# Shaping a helical minibinder against a Treponema UPF0102 protein

The starting design was a helical minibinder of 94 residues, which lay with its second helix across the surface of the Treponema UPF0102 protein HMPREF1222_00687. All structures and effects described here are computed predictions, and none has been tested by experiment.

Target sequence: MTEERLGPAGEAFAAKWLERNGYSVIARNWRTRTGEIDIIAEKNETLIFFEVKTLPHTAFTDLDIIVGNRKQERICKTAKYFLLTHRKYNKMHIRFDVLVLPFDPRTTEEAEPVHLENAFEDYI

Starting design: MSKEELREKLKNPKYRRYYIRQITLKSRYFKKEAKQYPGAEELLKANRKLLKEVKEIKKDFPDDKRVRDAEKELKEIEKILEKKAKKDAKEAAQ

Predicted starting complex, target first:
């Protein structure tokens, strides 16, 4: 049996957490030629594009919660492509969030992610 | 990146907006982390370093609303972290 990788485990944990917190998960690992988005979800007429950061055993001061400028641009471009191909969401408010798991989701079931709303702005 | 190199990049309003956002995001992470765990004194120290950095940027760009707003938010978070650090110290002493 192949051990689950940390990234996919973190994204699965995040998706379950989002659903328990009132989000409707629309897509996971949505990929195009311009990039990928870890989770796409909606809540209260807002469409949210999530970056999931799984950072177990990382010293507080070393946490890489920052999505770099280049990656932000790729995420925004990819989100634009999602909207062009999923027109029912065209009138929704758009938001880009980061969900941080400062724990190992493979061994931890009841830990709380850190949800950072509006982590970066749309460059579109 | 050197201090001089950063000051030059901050002259670009788009880069300045990005940079200030990253500082704000780190401060918000400190606030949320402090709610879950003891150890807010370390988070407070880190937030104060970020606030000092924002204040230096404000000296160079006093009319930038995003910089002023970030300073206000980091000051609010500083107060929250100060309260939590006092609570953590009380609980550690019991």
């Amino acid at each position: 049996m192949t051990e689950e990788r940390l990234g996919p485990a973190g994204e699965a944990f995040a998706a379950k957490w989002l659903e328990r917190n009132g989000y409707s998960v629309i897509a996971r690992n949505w990929r195009t030629r311009t990039g990928e988005i870890d989770i796409i979800a909606e809540k209260n007429e807002t469409l949210i594009f999530f970056e999931v950061k799984t950072l177990p055993h990382t010293a507080f001061t070393d946490l890489d919660i920052i999505v770099g400028n280049r990656k932000q641009e790729r995420i925004c471009k990819t989100a634009k492509y999602f909207l062009l191909t999923h027109r029912k969401y065209n009138k929704m408010h758009i938001r880009f969030d980061v969900l941080v798991l400062p724990f190992d989701p493979r061994t931890t079931e009841e830990a709380e992610p850190v949800h950072l709303e509006n982590a970066f702005e749309d460059y579109i | 990146m050197s201090k001089e190199e950063l000051r030059e990049k901050l002259k670009n309003p788009k880069y300045r907006r990005y940079y200030i956002r990253q500082i704000t995001l780190k401060s918000r992470y400190f606030k949320k982390e402090a709610k879950q765990y003891p150890g807010a004194e370390e988070l407070l120290k880190a937030n104060r370093k970020l606030l000092k950095e924002v204040k230096e940027i404000k000296k160079d760009f006093p009319d930038d609303k995003r910089v002023r707003d970030a300073e206000k938010e980091l000051k609010e978070i500083e107060k929250i972290l100060e309260k939590k650090a006092k609570k953590d110290a009380k609980e550690a002493a019991q």

Near the beginning of helix 2, binder Arg17 formed a salt bridge with target Glu121, as did binder Arg66 from helix 4. Binder Tyr18 rested against target Asn69 and Gln72, and binder Arg21 hydrogen-bonded to the backbone of target Asn118.

The middle of the helix covered nonpolar ground. Binder Gln22 and Lys26 lay against target Ile66, and binder Leu25 against target Ala119. Binder Tyr29 reached a hydrophobic patch formed by target Phe60, Leu63, Ile65, Val100, Val114 and Leu116. Farther along, binder Lys32 met a target strand at Val114 and His115, while Leu43 of binder helix 3 touched target Phe60.

Each design below was made from the running best, initially the starting design, and compared with it.

## Helix 2 and its surroundings

With K32T/E42T, computed binding went down. Binder Lys32 had lain along target Val114 and His115 and hydrogen-bonded to the His115 backbone, whereas Glu42, in binder helix 3, had only grazed target Thr61. The variant could not be placed reliably on the target. Threonine is probably too short to reach the strand as lysine did, although the effects of the two changes cannot be separated.

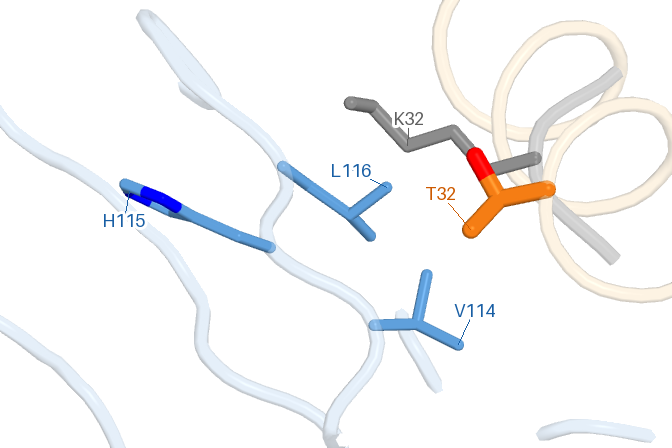
K32T beside target Val114, His115 and Leu116, with the old side chain in gray, the new one in orange and target residues in blue. Each close-up shows one of several predicted models, with close polar atoms joined by dashes; a bond that most other predictions lack is treated as absent in the text.

L6K left predicted binding essentially unchanged. Position 6 lies in binder helix 1, where neither leucine nor lysine made a lasting contact with the target, which probably explains why a new charge mattered so little. The change was not kept.

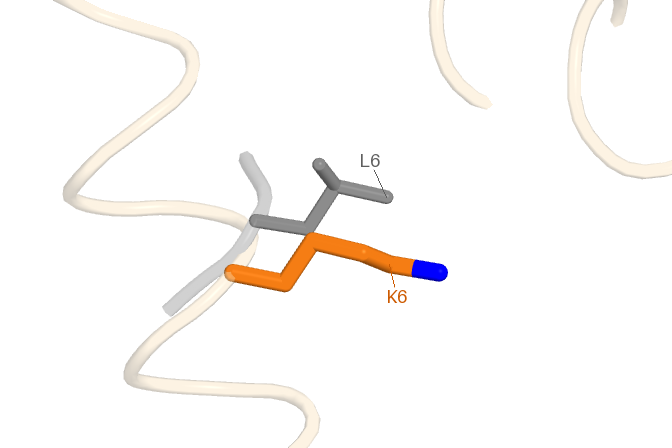
L6K, with no target residue near enough to be drawn.

Y29T/R66K made predicted binding much weaker. Binder Tyr29 had covered the target's hydrophobic patch and binder Arg66 had paired with target Glu121, but the variant had no dependable binding mode. Lysine preserves the positive charge, while threonine gives up most of tyrosine's packing surface. Position 29 is therefore the likelier cause, though this design did not isolate it.

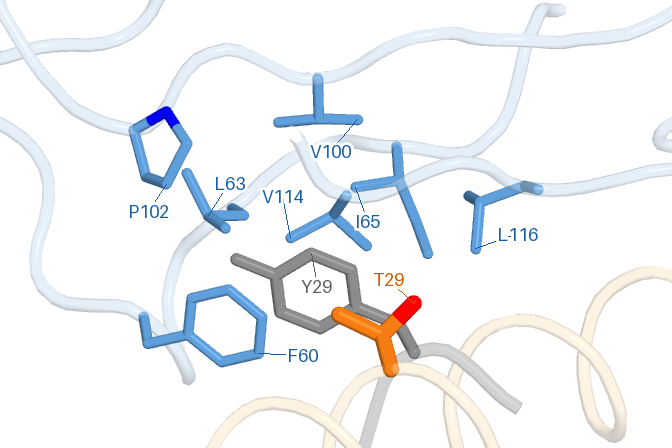
Y29T among target Phe60, Leu63, Ile65, Val100, Val114 and Leu116.

The single change Q22F was predicted to be severely damaging. Binder Gln22 had rested against target Ile66, and with phenylalanine there no convincing complex emerged. A nonpolar neighbor does not guarantee room for an aromatic ring, and this one may have been too bulky and rigid for the space.

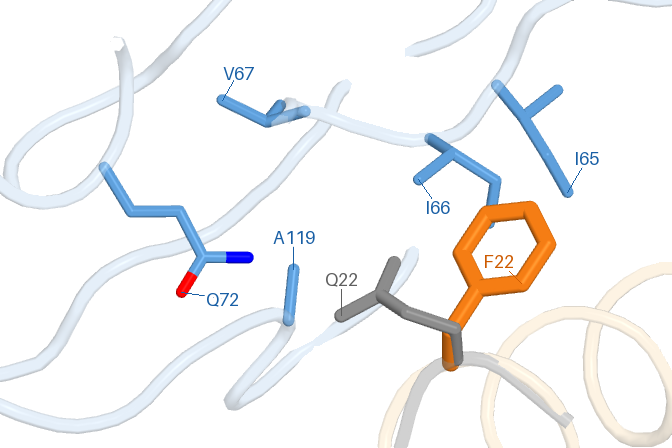
Q22F, with the variant laid onto the earlier design's pose, near target Ile65, Ile66, Val67 and Gln72.

K9R/Q22T was predicted to be tolerated, with no clear gain or loss. Position 9, in binder helix 1, had no persistent target contact before or after, and binder Thr22 met target Ile66 as glutamine had. A compact side chain thus appeared sufficient for this contact. Neither change was carried forward.

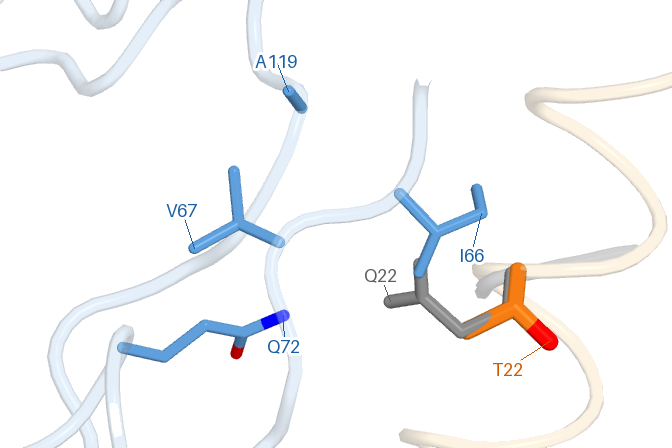
Q22T near target Ile66, Val67, Gln72 and Ala119.

After L25R/F30G, computed binding went down sharply. Binder Leu25 had sat against target Ala119, and binder Phe30 had just brushed target Phe60; the variant's position on the target was uncertain. Either change could be responsible, since arginine brings a charge to a nonpolar contact and glycine tends to destabilize a helix.

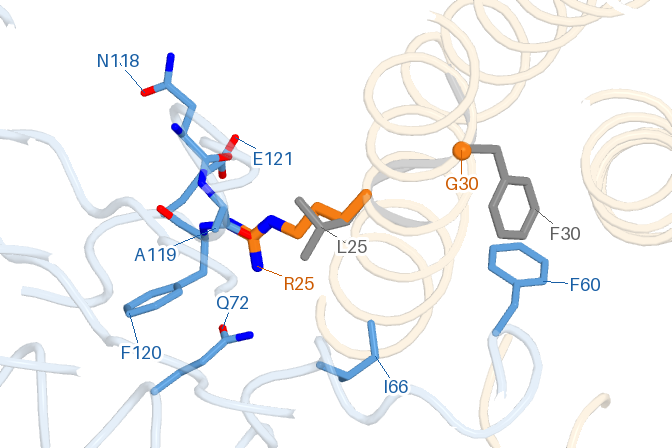
L25R/F30G, with the variant laid onto the earlier design's pose, near target Phe60, Ile66 and Ala119.

K32R greatly reduced predicted binding. Binder Lys32 had both packed against the target strand and bonded to its backbone, but the arginine variant yielded no trustworthy arrangement. Positive charge alone was evidently not enough. The broad guanidinium group may fit poorly where lysine's slender chain and small amino group could sit.

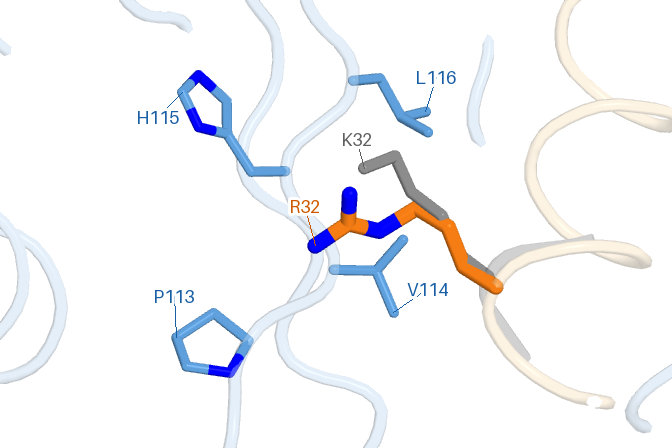
K32R beside target Pro113, Val114, His115 and Leu116.

With K32Y, predicted binding was weaker. Binder Tyr32 still touched target Val114, and binder Glu42 gained a contact with target Phe60, but both the packing and the hydrogen bond at target His115 disappeared. The ring apparently replaced only part of what lysine had supplied.

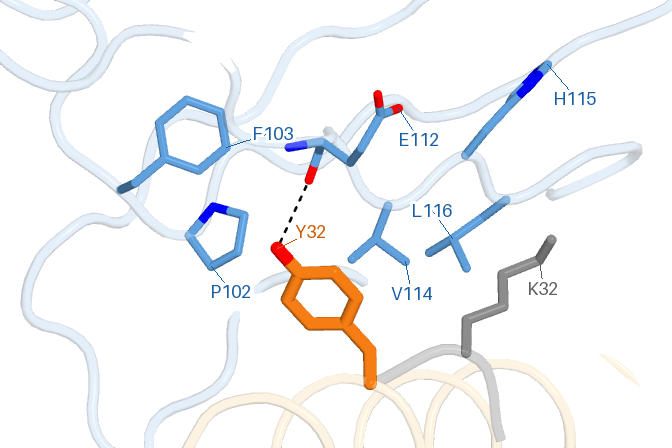
K32Y near target Glu112, Val114, His115 and Leu116.

The pair K26L/Q36R was predicted to be highly damaging. Binder Lys26 had leaned on target Ile66, while binder Gln36 had only skimmed target Glu112 and Pro113. No reliable complex was obtained, and the old contacts do not explain so large a loss. The starting design remained the running best.

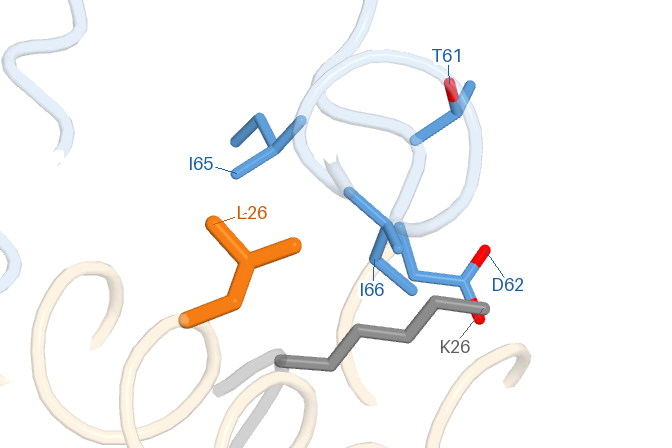
K26L near target Thr61, Asp62, Ile65 and Ile66.

## The hydrophobic patch and its borders

With E33L, computed binding went up. Glu33, in binder helix 2, had made only glancing contact with target Pro102 and Val114. Leucine settled against target Phe60, and Tyr37, in the following binder loop, also gained a contact with that ring. An uncharged, aliphatic side chain probably suited these nonpolar surroundings better than a carboxylate, which is costly to remove from water. This design became the running best.

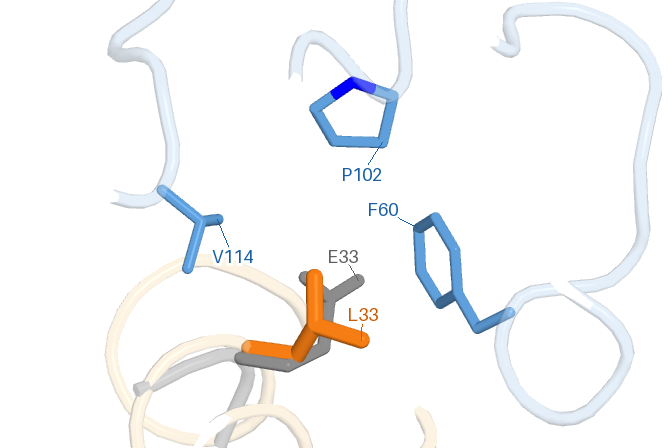
E33L among target Phe60, Pro102 and Val114.

On that background, Y29Q reduced predicted binding. Binder Tyr29 had contacted target Leu63, Ile65, Val100, Val114 and Leu116, whereas glutamine reached only Ile66 and Leu116. The binder shifted, bringing its Lys14 and Tyr15 against target Tyr123 and bonding Lys14 to the backbone of target Ile124. Meanwhile binder Tyr18 left target Asn69 and Gln72, and binder Arg21 lost its bond to target Asn118. A polar amide seemed unable to hold the helix in place over the patch.

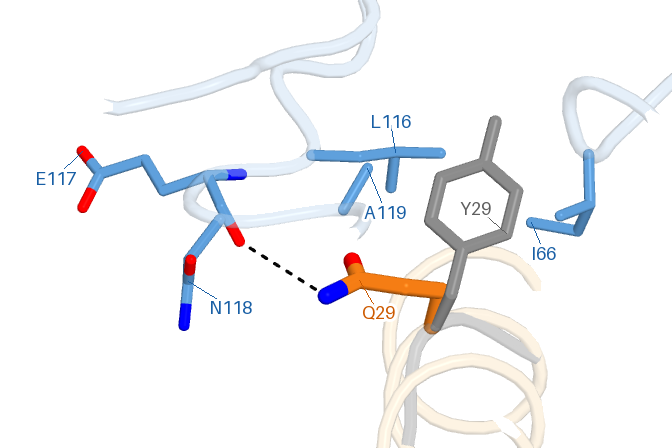
Y29Q, with the old binder laid onto the new pose, near target Ile66, Leu116, Asn118 and Ala119.

K32F/Q36K also gave weaker predicted binding. Binder Phe32 retained contact with target Val114, but its side chain could not hydrogen-bond to target His115. Binder Gln36 had bonded to the backbone of target Glu112 in the running best, and lysine scarcely reached that residue. Binder Leu25 and Tyr29 both parted from target Leu116, although binder Arg17 gained target Tyr123. The lost backbone bonds are a plausible cause, in line with K32Y.

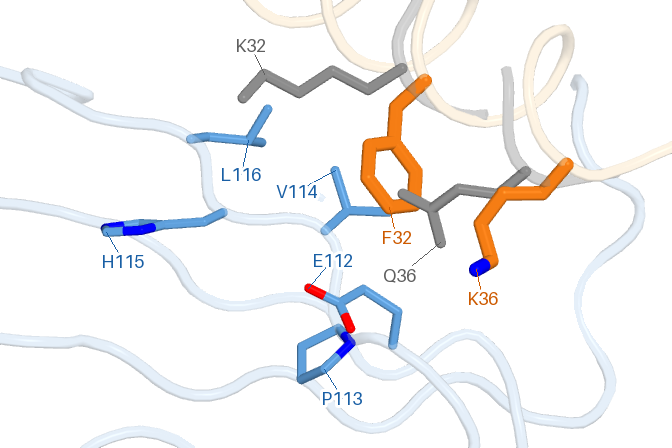
K32F/Q36K along target Glu112, Pro113, Val114, His115 and Leu116.

For Q22N/L25E, computed binding went down steeply. Binder Asn22 preserved the contact with target Ile66. At binder position 25, leucine had touched target Leu116 and Ala119, and glutamate kept only Ala119. Because a smaller polar residue had been tolerated at position 22, a charge pressed against nonpolar surface at position 25 is the more likely explanation.

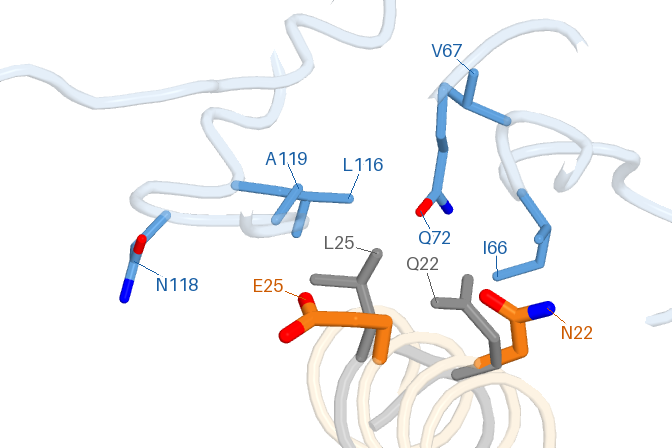
Q22N/L25E near target Ile66, Leu116, Asn118 and Ala119.

## The binder loop, helix 3 and the nearby patch

Y37F left predicted binding about the same. Without its hydroxyl, the binder's loop residue moved from target Phe60 to target Pro102, which binder Leu33 now touched too. Binder Lys26 replaced Tyr29 as a partner of target Leu63, and binder Gln36 packed against target Glu112. These exchanges apparently balanced out, and Tyr37 was retained.

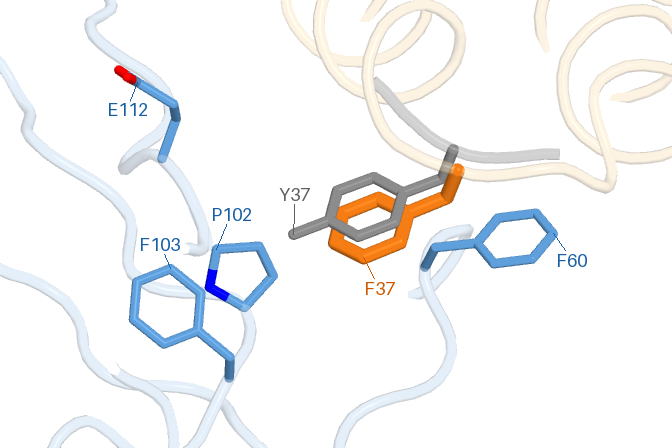
Y37F near target Phe60, Pro102, Phe103 and Glu112.

E42F/A46L, both in binder helix 3, was predicted to be damaging. Binder Ala46 had already touched target Thr61, with Glu42 at the margin. Both larger side chains now pressed on that threonine, and binder Lys26 and Phe30 gained contact with target Leu63. The contacts do not account for the decline, but they show that added packing need not improve a design.

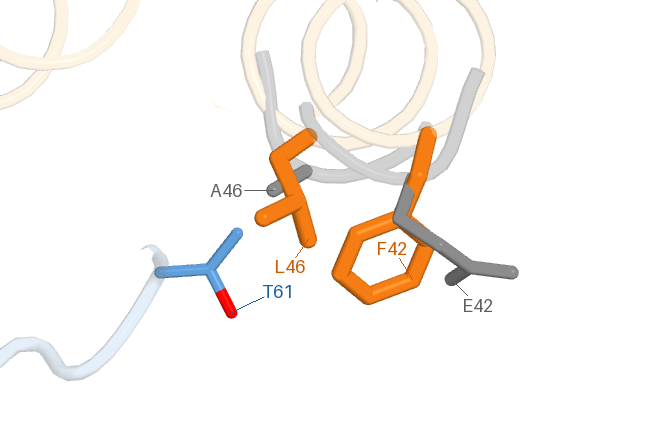
E42F/A46L beside target Thr61.

Y29L/Y37W improved predicted binding. Binder Leu29 covered less of the patch than tyrosine had, touching target Phe60 and Val114, while binder residue 37 traded target Phe60 for Pro102. Elsewhere, binder Gln22 exchanged its packing against target Ile66 for hydrogen bonds to the backbone of Ile66 and Val67. Binder Lys26 bonded to the backbone of target Asp64, and binder Arg21 lost a contact with target Glu121. A smaller but still hydrophobic residue at position 29 may have let the helix settle more favorably, although neither change was tried alone. Both passed into the running best.

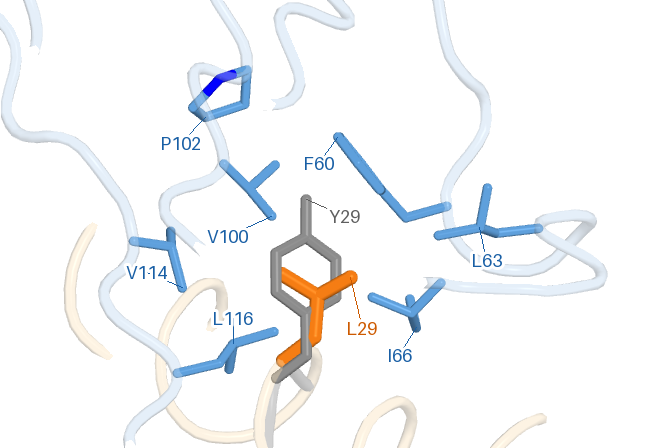
Y29L among target Phe60, Leu63, Val100, Val114 and Leu116.

## The surface around target Ile66 and Ala119

R21K/Q22M was predicted to be advantageous. Binder Lys21 maintained the hydrogen bond to the backbone of target Asn118, and binder Met22 gave up glutamine's backbone bonds to lie against target Ile66. Binder Leu25 gained target Ile65, binder Leu29 moved from target Phe60 to Leu63 and Ile65, and binder Lys26 let go of target Asp64. Nonpolar packing, perhaps helped by methionine's flexibility, seemed to outweigh the lost hydrogen bonds. The credit belongs to the pair, and this design became the running best.

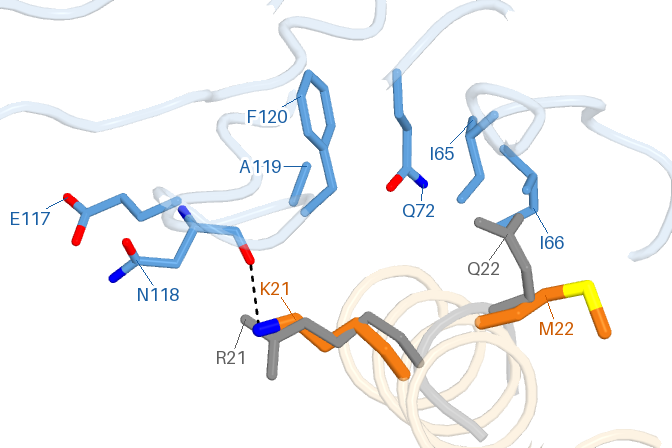
R21K/Q22M near target Ile65, Ile66, Asn118 and Ala119.

With M22V/W37Y, predicted binding was practically unchanged. Binder Val22 still met target Ile66, and binder Tyr37 touched target Phe60, where tryptophan had spanned Phe60 and Pro102. Binder Leu25 also lost target Ile65 and Leu116. Both changed positions appeared to allow some variation in size, and the running best kept Met22 and Trp37.

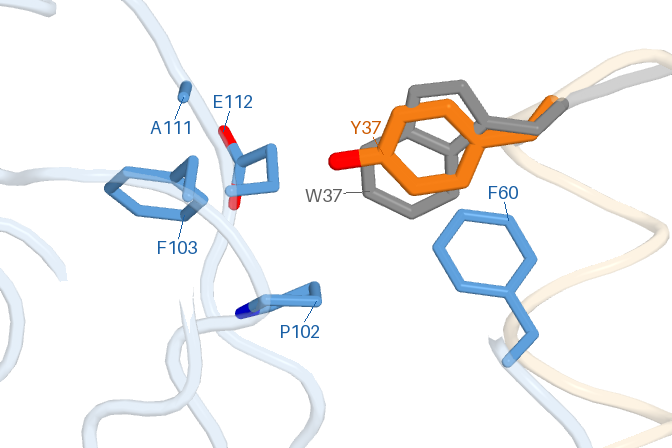
W37Y near target Phe60, Pro102, Phe103 and Glu112.

L25I/Q36A made predicted binding far weaker. Binder Leu25 had bridged target Ile65, Ile66, Leu116 and Ala119, whereas isoleucine touched Ala119 and Phe120. Binder position 36 was peripheral before and after. The binder shifted, separating its Lys21, Met22 and Leu29 from target Asn118, Ile66 and Leu63, respectively. New contacts from binder Tyr15 and Tyr18 to target Tyr123, and from binder Phe30 to target Leu63, did not compensate. Isoleucine branches closer to the backbone than leucine and may have spoiled the fit, although a contribution from Q36A cannot be excluded.

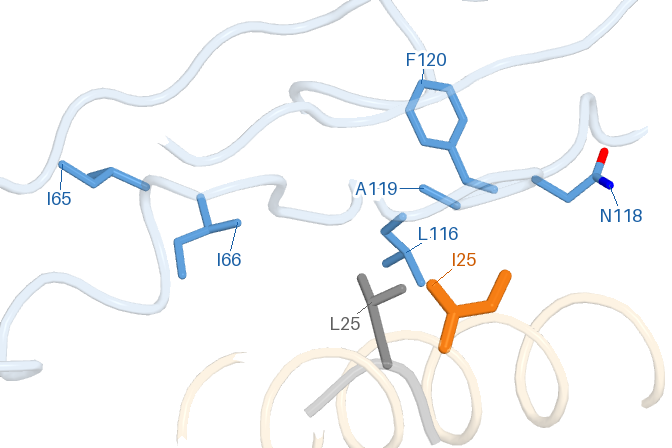
L25I among target Ile65, Ile66, Leu116, Ala119 and Phe120.

## The interface as a whole

The best design overall carried R21K/Q22M/Y29L/E33L/Y37W, and its predicted binding was much stronger than that of the starting design. Its interface was modelled with confidence.

Final design: MSKEELREKLKNPKYRRYYIKMITLKSRLFKKLAKQWPGAEELLKANRKLLKEVKEIKKDFPDDKRVRDAEKELKEIEKILEKKAKKDAKEAAQ

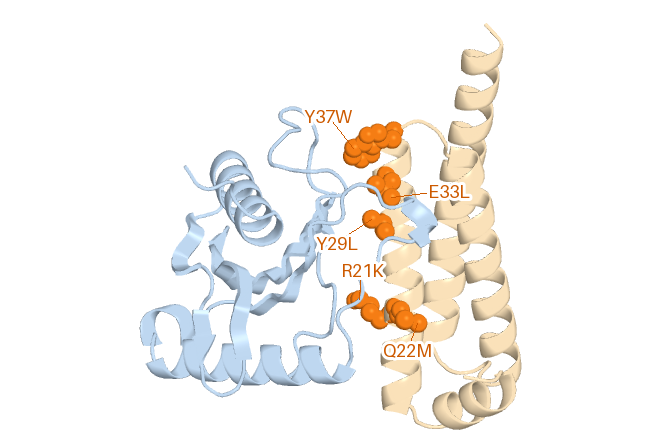
The whole final complex, with the target in pale blue, the binder in pale orange and side chains that differ from the start as orange spheres.

For this target, the predictions favor a helix with a nonpolar stripe. In the best design, binder Met22, Leu25, Leu29 and Leu33 ran from target Ile66 and Ala119 across to Phe60 and Val114, and binder Trp37 extended the stripe to target Pro102. Leucine was the favored residue at binder positions 25, 29 and 33, although only at 33 was its benefit isolated. Position 22 accepted several small or flexible side chains, and position 37 accepted each aromatic residue tried.

The predictions also favor keeping polar contacts on either side of this stripe. These were lysine at binder position 32 for the backbone of target His115, lysine or arginine at binder position 21 for the backbone of target Asn118, and the salt bridges from binder Arg17 and Arg66 to target Glu121, which were never probed separately.

They argue against replacing binder Lys32, placing phenylalanine at position 22, or putting a polar side chain such as glutamine or threonine at position 29. Less directly, the paired changes warn against charge or beta-branching at position 25, glycine within helix 2, and extra bulk on helix 3 opposite target Thr61.